# Minibinder variants against an ArsR family regulator

The binder covers a mostly helical surface of an ArsR family transcriptional regulator from Nitrososphaerota. Methionine and isoleucine side chains lie there among charged and polar residues, beside a loop near the target's N-terminus.

Target sequence: MSGREYSRKLVRPGSEIYSRIIEVLEKLGGKAMESNLLEELKKRGFDVSLPELRNMLMKLEIRDKVRVLSLDEERRVVELLVRLRSPEKA

Starting minibinder, 69 residues: MNFKKYSKEELERMHDLLKMIYENDYIIEEEYLEDAEREMLDALMNGGGARRKFLEFEKEIEELLKERN

Computed backbone of the complex, before any changes:
Amino acid sequence: MSGREYSRKLVRPGSEIYSRIIEVLEKLGGKAMESNLLEELKKRGFDVSLPELRNMLMKLEIRDKVRVLSLDEERRVVELLVRLRSPEKA
Amino acid sequence: MNFKKYSKEELERMHDLLKMIYENDYIIEEEYLEDAEREMLDALMNGGGARRKFLEFEKEIEELLKERN
């Protein structure tokens, strides 16, 4: 099946959402509880469920962009691995 | 995860799923997957360590497919 045909039922374009996940993680200090990351995404208008977020985090982790650490069966910490340029206090 | 229990056809579909996961940004909806693919995706998503698991799964599946050719 082609990727475009999947977007509404099986898959959807994720490139915009992946960039937003990275931005939010950066604004949260580069490390966040998964639940906090999910809440921030929703506050910013991104309609993401927890299963969807976990799917995207799995892909980011496979690509070495984040690290996901499970604290227990329900709680996870997400750590940003890519170096992002932040304004240094000058 | 025990990949030896799967048929050649199941292993081929699982390998195709790993390729799709790596090459595309698309969200994979579990409800549209066959049982073998779904079991593997669940294992990748469970508990962190997805990069390590991905590499291990890819290697194990490839070895089994070579043995069954």

All structures and binding outcomes here are computed, not measured. Each mutant is built on and compared with the current lead, initially the starting design.

## 1. Binder positions 27 and 29

The variant with isoleucine 27 to proline and glutamate 29 to tyrosine roughly keeps its predicted affinity. In the binder's loop, Pro27 gives up a backbone hydrogen bond with target Val11 and most of its packing, while Tyr29 removes a negative charge near target Glu52. Loss and relief may cancel. Neither substitution is kept.

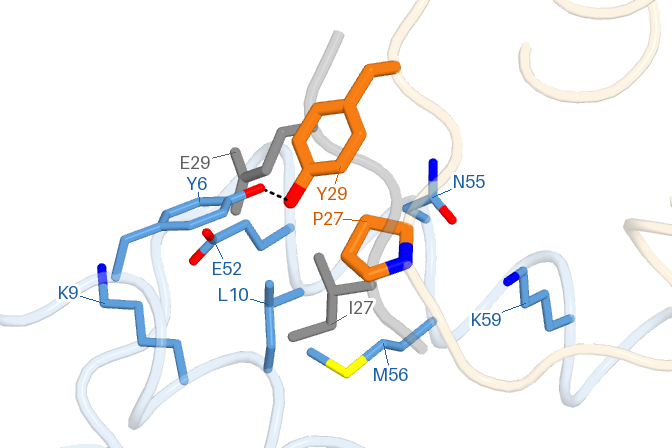
Isoleucine 27 to proline and glutamate 29 to tyrosine, with old side chains gray, new ones orange, and target residues including Leu10, Glu52 and Asn55 blue. Here and below, any dashes link polar atoms that lie close in one sampled model; some don't hold up in repeat predictions, and the text doesn't count them.

## 2. Binder position 51

Arginine 51 to isoleucine greatly destabilizes the modelled complex. From helix 3, Arg51 hydrogen-bonds to the backbone of target Ile62 and rests against Ile62 and Asp64. Isoleucine's side chain cannot donate that bond, which may be why the mutant has no reliable placement.

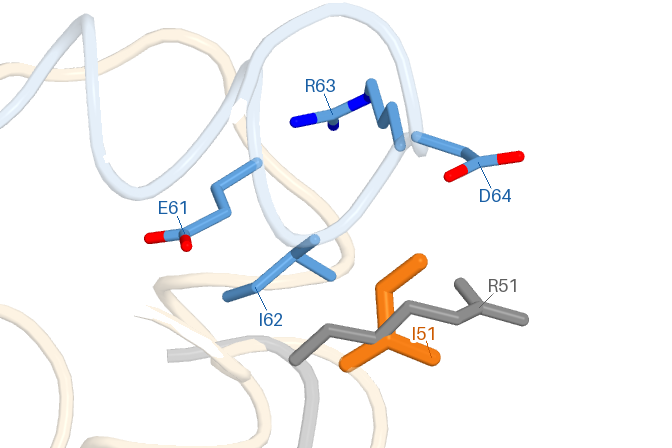
Arginine 51 to isoleucine, beside target Glu61, Ile62, Arg63 and Asp64.

## 3. Binder position 25

With aspartate 25 to phenylalanine, the binder is expected to grip more loosely than the current lead. Loop residue Asp25 lies against target Gly14 and Tyr18, its backbone hydrogen-bonded to the latter. Phe25 finds no lasting contact and the binder sits differently, suggesting that the ring fits poorly.

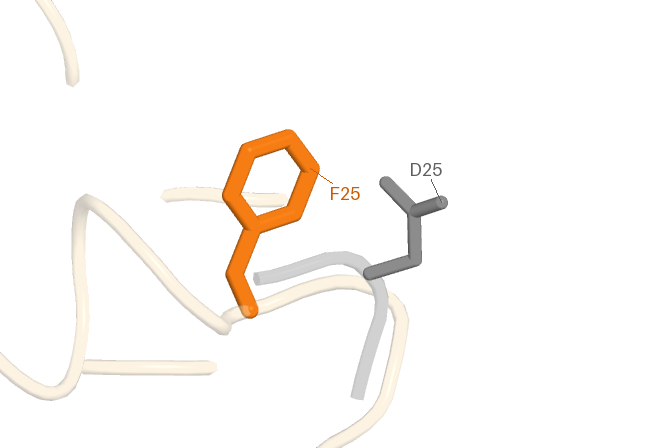
Aspartate 25 to phenylalanine, with the old binder overlaid on the new pose and no target residue nearby.

## 4. Binder positions 25 and 32

The sequence containing aspartate 25 to tyrosine and tyrosine 32 to methionine is predicted to bind more loosely. The pose changes and both loop positions disengage, 25 from target Gly14 and Tyr18, and 32 from target Lys9. Either loss could contribute.

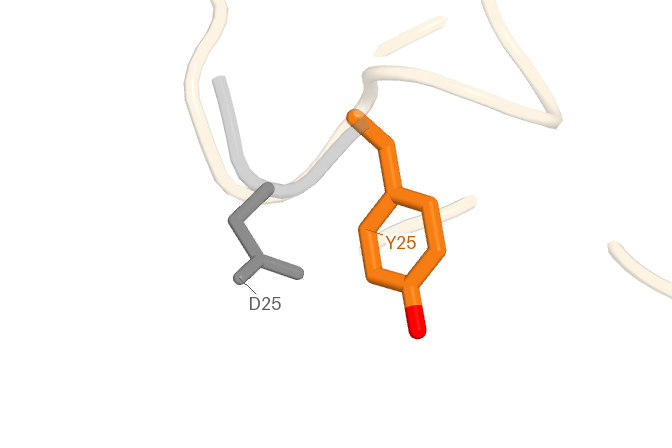
Aspartate 25 to tyrosine, with the old binder overlaid on the new pose and no target residue nearby.

## 5. Binder positions 32 and 54

As for tyrosine 32 to alanine with phenylalanine 54 to proline, computed binding is far weaker. The original rings meet target Lys9 and Ile62 respectively, and the mutant cannot be placed with confidence. Proline may also disrupt helix 3, but the effects are not separated.

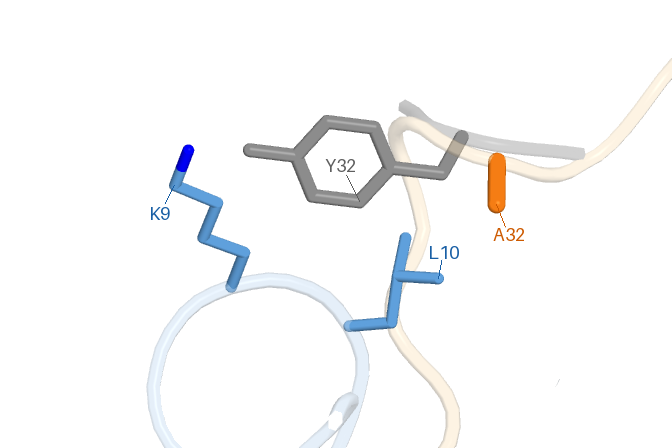
Tyrosine 32 to alanine, overlaid on the earlier pose near target Lys9 and Leu10.

## 6. Binder position 25

The aspartate 25 to threonine variant loses predicted affinity. Where Asp25 nestles against target Gly14 and Tyr18, threonine leaves the pose uncertain. Since a small residue also fares worse, aspartate's charge or its influence on loop shape probably matters beyond size.

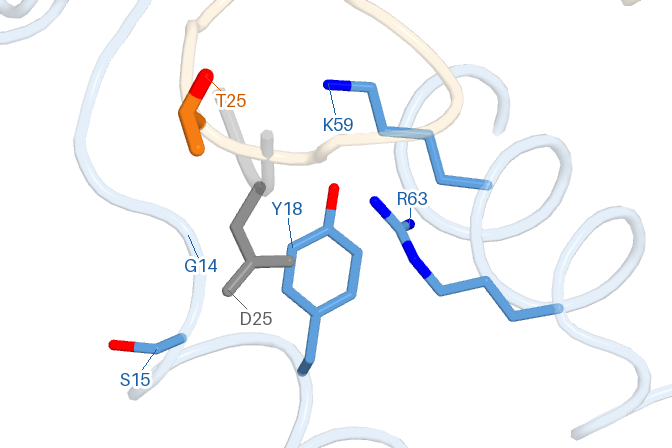
Aspartate 25 to threonine, overlaid on the earlier pose near target Gly14, Tyr18, Lys59 and Arg63.

## 7. Binder positions 41 and 51

Leucine 41 to valine with arginine 51 to glutamate strongly destabilizes the modelled complex, and no dependable pose emerges. Valine shortens a helix 2 side chain that meets target Met58. Glutamate cannot donate arginine's hydrogen bond to target Ile62 and may repel target Asp64. This agrees with mutant 2, although valine's share is unknown.

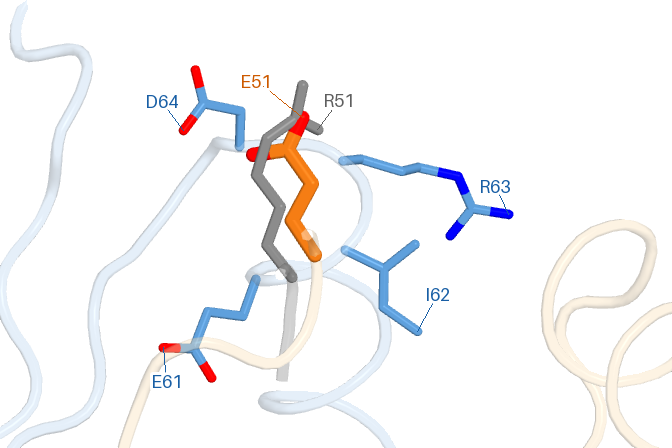
Arginine 51 to glutamate, beside target Glu61, Ile62, Arg63 and Asp64.

## 8. Binder position 24

Once asparagine 24 is changed to glutamate, the expected grip loosens. The loop backbone at Asn24 hydrogen-bonds to target Lys59 and Arg63, whereas Glu24 forms a salt bridge with Arg63. Binder Asp25 also loses its bond to target Tyr18, and binder Ile27 its packing against target Glu52 and Asn55. The new charge pair apparently cannot repay those losses.

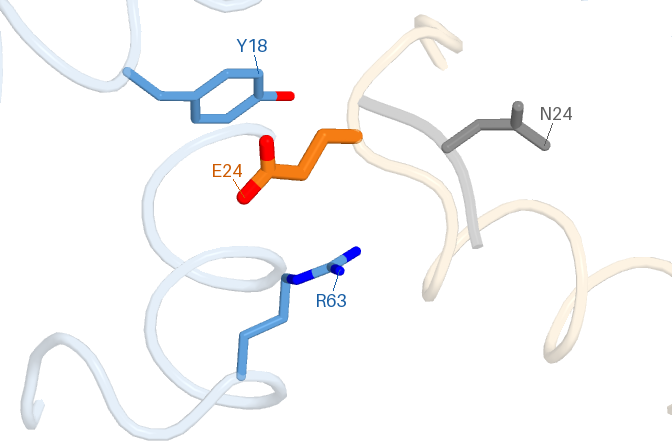
Asparagine 24 to glutamate, beside target Tyr18 and Arg63.

## 9. Binder position 26

The sequence containing tyrosine 26 to serine is predicted to bind more tightly. This loop position keeps its backbone hydrogen bond to target Lys59, and binder Asp25 gains one to the same lysine. The smaller side chain may let the loop settle there. This mutant becomes the current lead.

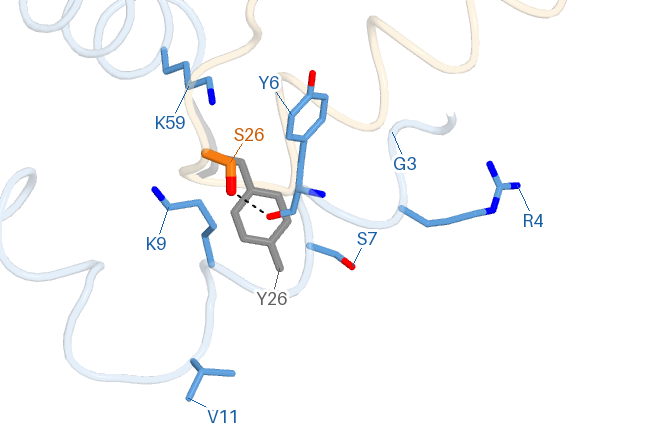
Tyrosine 26 to serine, with target residues including Tyr6, Lys9, Val11 and Lys59.

## 10. Binder position 54

For phenylalanine 54 to methionine, computed binding is weaker. Both side chains reach target Ile62 from helix 3, and binder Ala50 now touches it too, but binder Asp25 loses its bond to target Lys59. A rigid ring may cover Ile62 better than a flexible chain does.

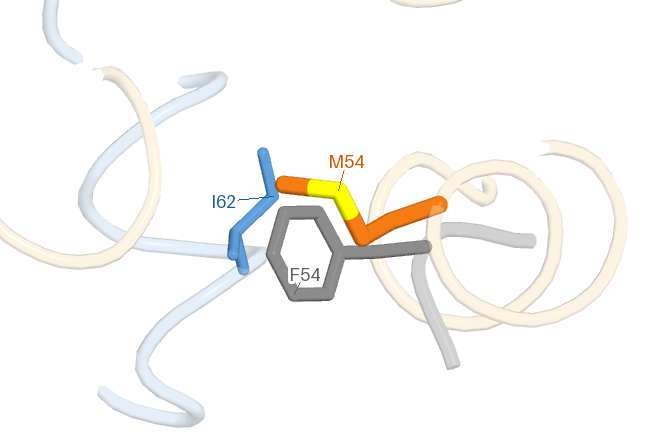
Phenylalanine 54 to methionine, against target Ile62.

## 11. Binder positions 26 and 41

The variant with serine 26 to tyrosine and leucine 41 to histidine gains predicted affinity and becomes the current lead. Position 26 keeps its backbone bond to target Lys59, while binder Asp25 loses its own. Leu41 presses against target Met58, whereas His41 only grazes Met58 and Asn55, and binder Ala50 gains contact with that methionine.

With Tyr26 restored, His41 is the sole difference from the start, so it accounts for the advantage over that design. Its light contacts do not explain why.

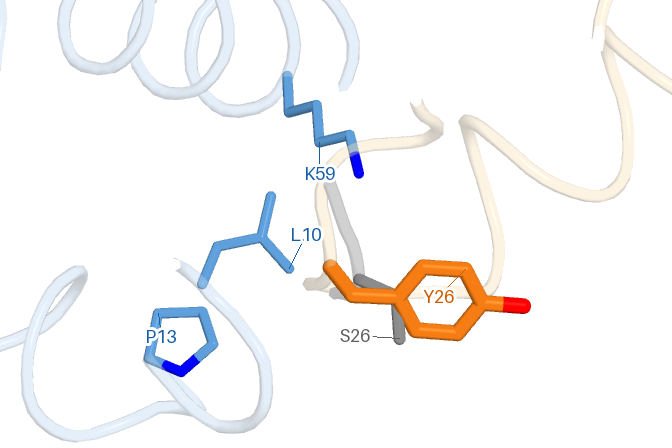
Serine 26 to tyrosine, with the old binder overlaid on the new pose near target Leu10, Pro13 and Lys59.

## 12. Binder positions 25 and 31

Aspartate 25 to tyrosine with glutamate 31 to tyrosine greatly destabilizes the modelled complex. In the current lead, Asp25 contacts target Tyr18 and forms a salt bridge with target Arg63. Tyr25 does neither, and the binder shifts. Loop position 31, previously unengaged, now meets target Leu10, apparently without making up the difference.

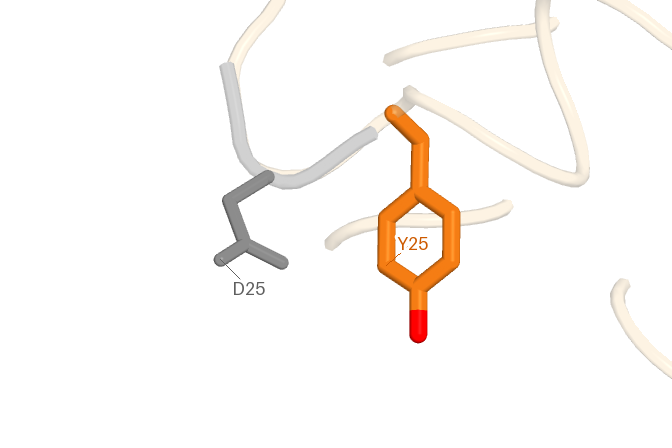
Aspartate 25 to tyrosine, with the old binder overlaid on the new pose and no target residue in range.

## 13. Binder position 20

With methionine 20 to glutamate, the binder is expected to grip more tightly. Met20, in helix 1, has no consistent partner in the current lead. Glu20 lies along target Arg8 and forms a salt bridge with it, and binder Tyr32 also gains contact with that arginine. Charge pairing plausibly steadies the target's loop. This mutant becomes the current lead.

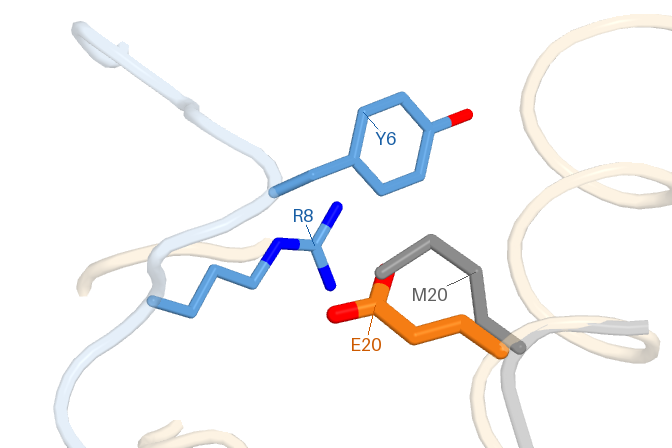
Methionine 20 to glutamate, beside target Tyr6 and Arg8.

## 14. Binder position 49

The sequence containing glycine 49 to lysine is predicted to bind far more loosely. Gly49, in the loop before helix 3, makes a backbone hydrogen bond to target Glu61. The mutant has no well-defined placement, perhaps because this turn needs glycine's small size or backbone freedom.

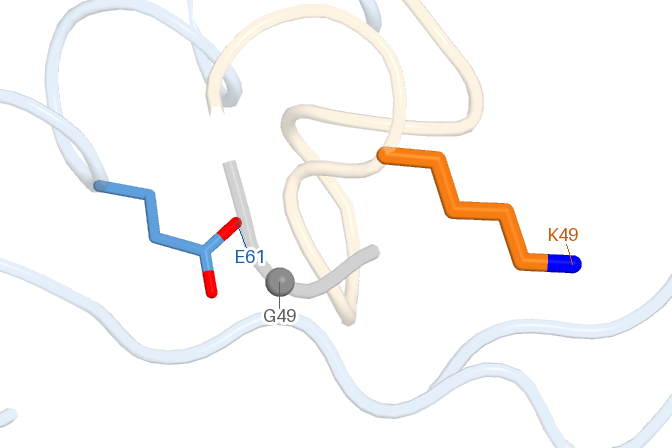
Glycine 49 to lysine, overlaid on the earlier pose beside target Glu61.

## 15. Binder positions 20 and 28

For glutamate 20 to arginine with isoleucine 28 to valine, computed binding is far weaker. Both positions lose contact with target Arg8, as does binder Tyr32, and loop residue Val28 merely brushes target Asn55. Backbone bonds from binder Ile21 and Asn24 to target Arg63 also disappear. Repulsion between Arg20 and target Arg8 is plausible, but valine may contribute.

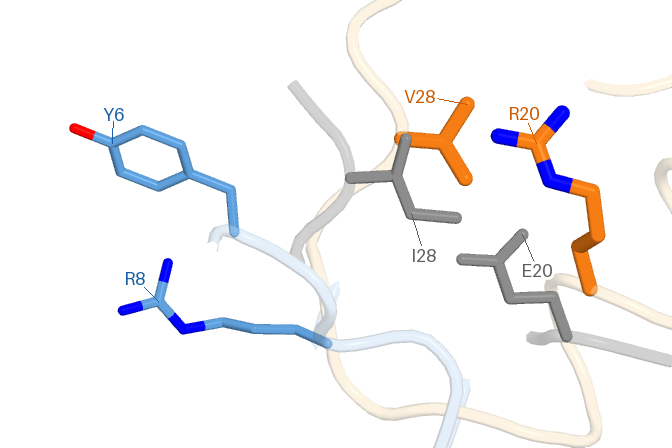
Glutamate 20 to arginine and isoleucine 28 to valine, with target Tyr6 and Arg8.

## 16. Binder position 33

The leucine 33 to alanine variant suffers a large loss of predicted affinity. Leu33 only skims target Arg8, and Ala33 target Arg4, so direct contacts explain little. Elsewhere, despite some new contacts, binder Ile21 loses its bond to target Arg63 and binder Tyr32 leaves target Arg8. Leucine may support the shape of its own loop.

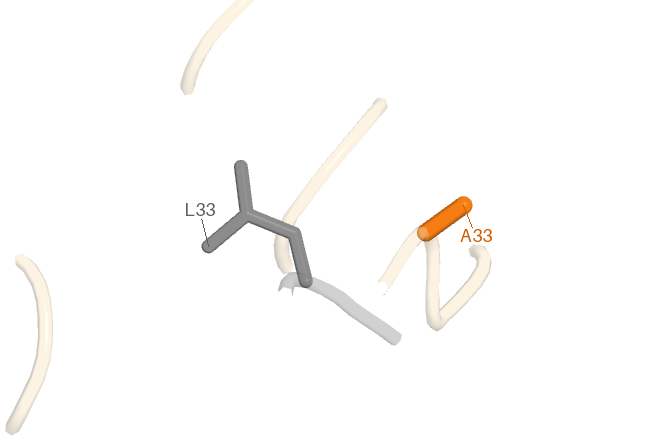
Leucine 33 to alanine, with the old binder overlaid on the new pose and no target residue nearby.

## The best design and what the target favors

Mutant 13 ranks highest, with predicted binding far better than the start and a confidently modelled interface. It carries methionine 20 to glutamate and leucine 41 to histidine.

Final sequence: MNFKKYSKEELERMHDLLKEIYENDYIIEEEYLEDAEREMHDALMNGGGARRKFLEFEKEIEELLKERN

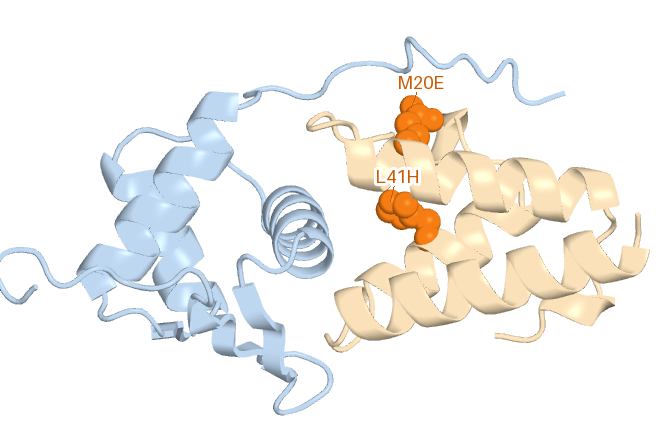
The final complex, with the target pale blue, the binder pale orange and side chains that differ from the start as orange spheres.

The predictions favor a nonpolar center, with binder Leu44, Met45 and Ala50 on target Met58, and aromatic Tyr22 and Phe54 on target Ile62. Of these binder residues, only Phe54 is varied here. Around the center they favor complementary charges: binder Glu20 for target Arg8, binder Asp25 for target Arg63, and binder Arg51 for target Asp64, with a hydrogen bond to the Ile62 backbone.

Within the binder, they also favor glycine at 49, leucine at 33 and histidine over leucine at 41. Serine at 26 helps alongside Leu41 but is untested with His41.

They disfavor aromatic residues or threonine at 25, methionine at 54, lysine at 49, loss of Arg51 and probably positive charge at 20. They also disfavor glutamate at 24, whose salt bridge comes at the expense of the loop's backbone hydrogen bonds.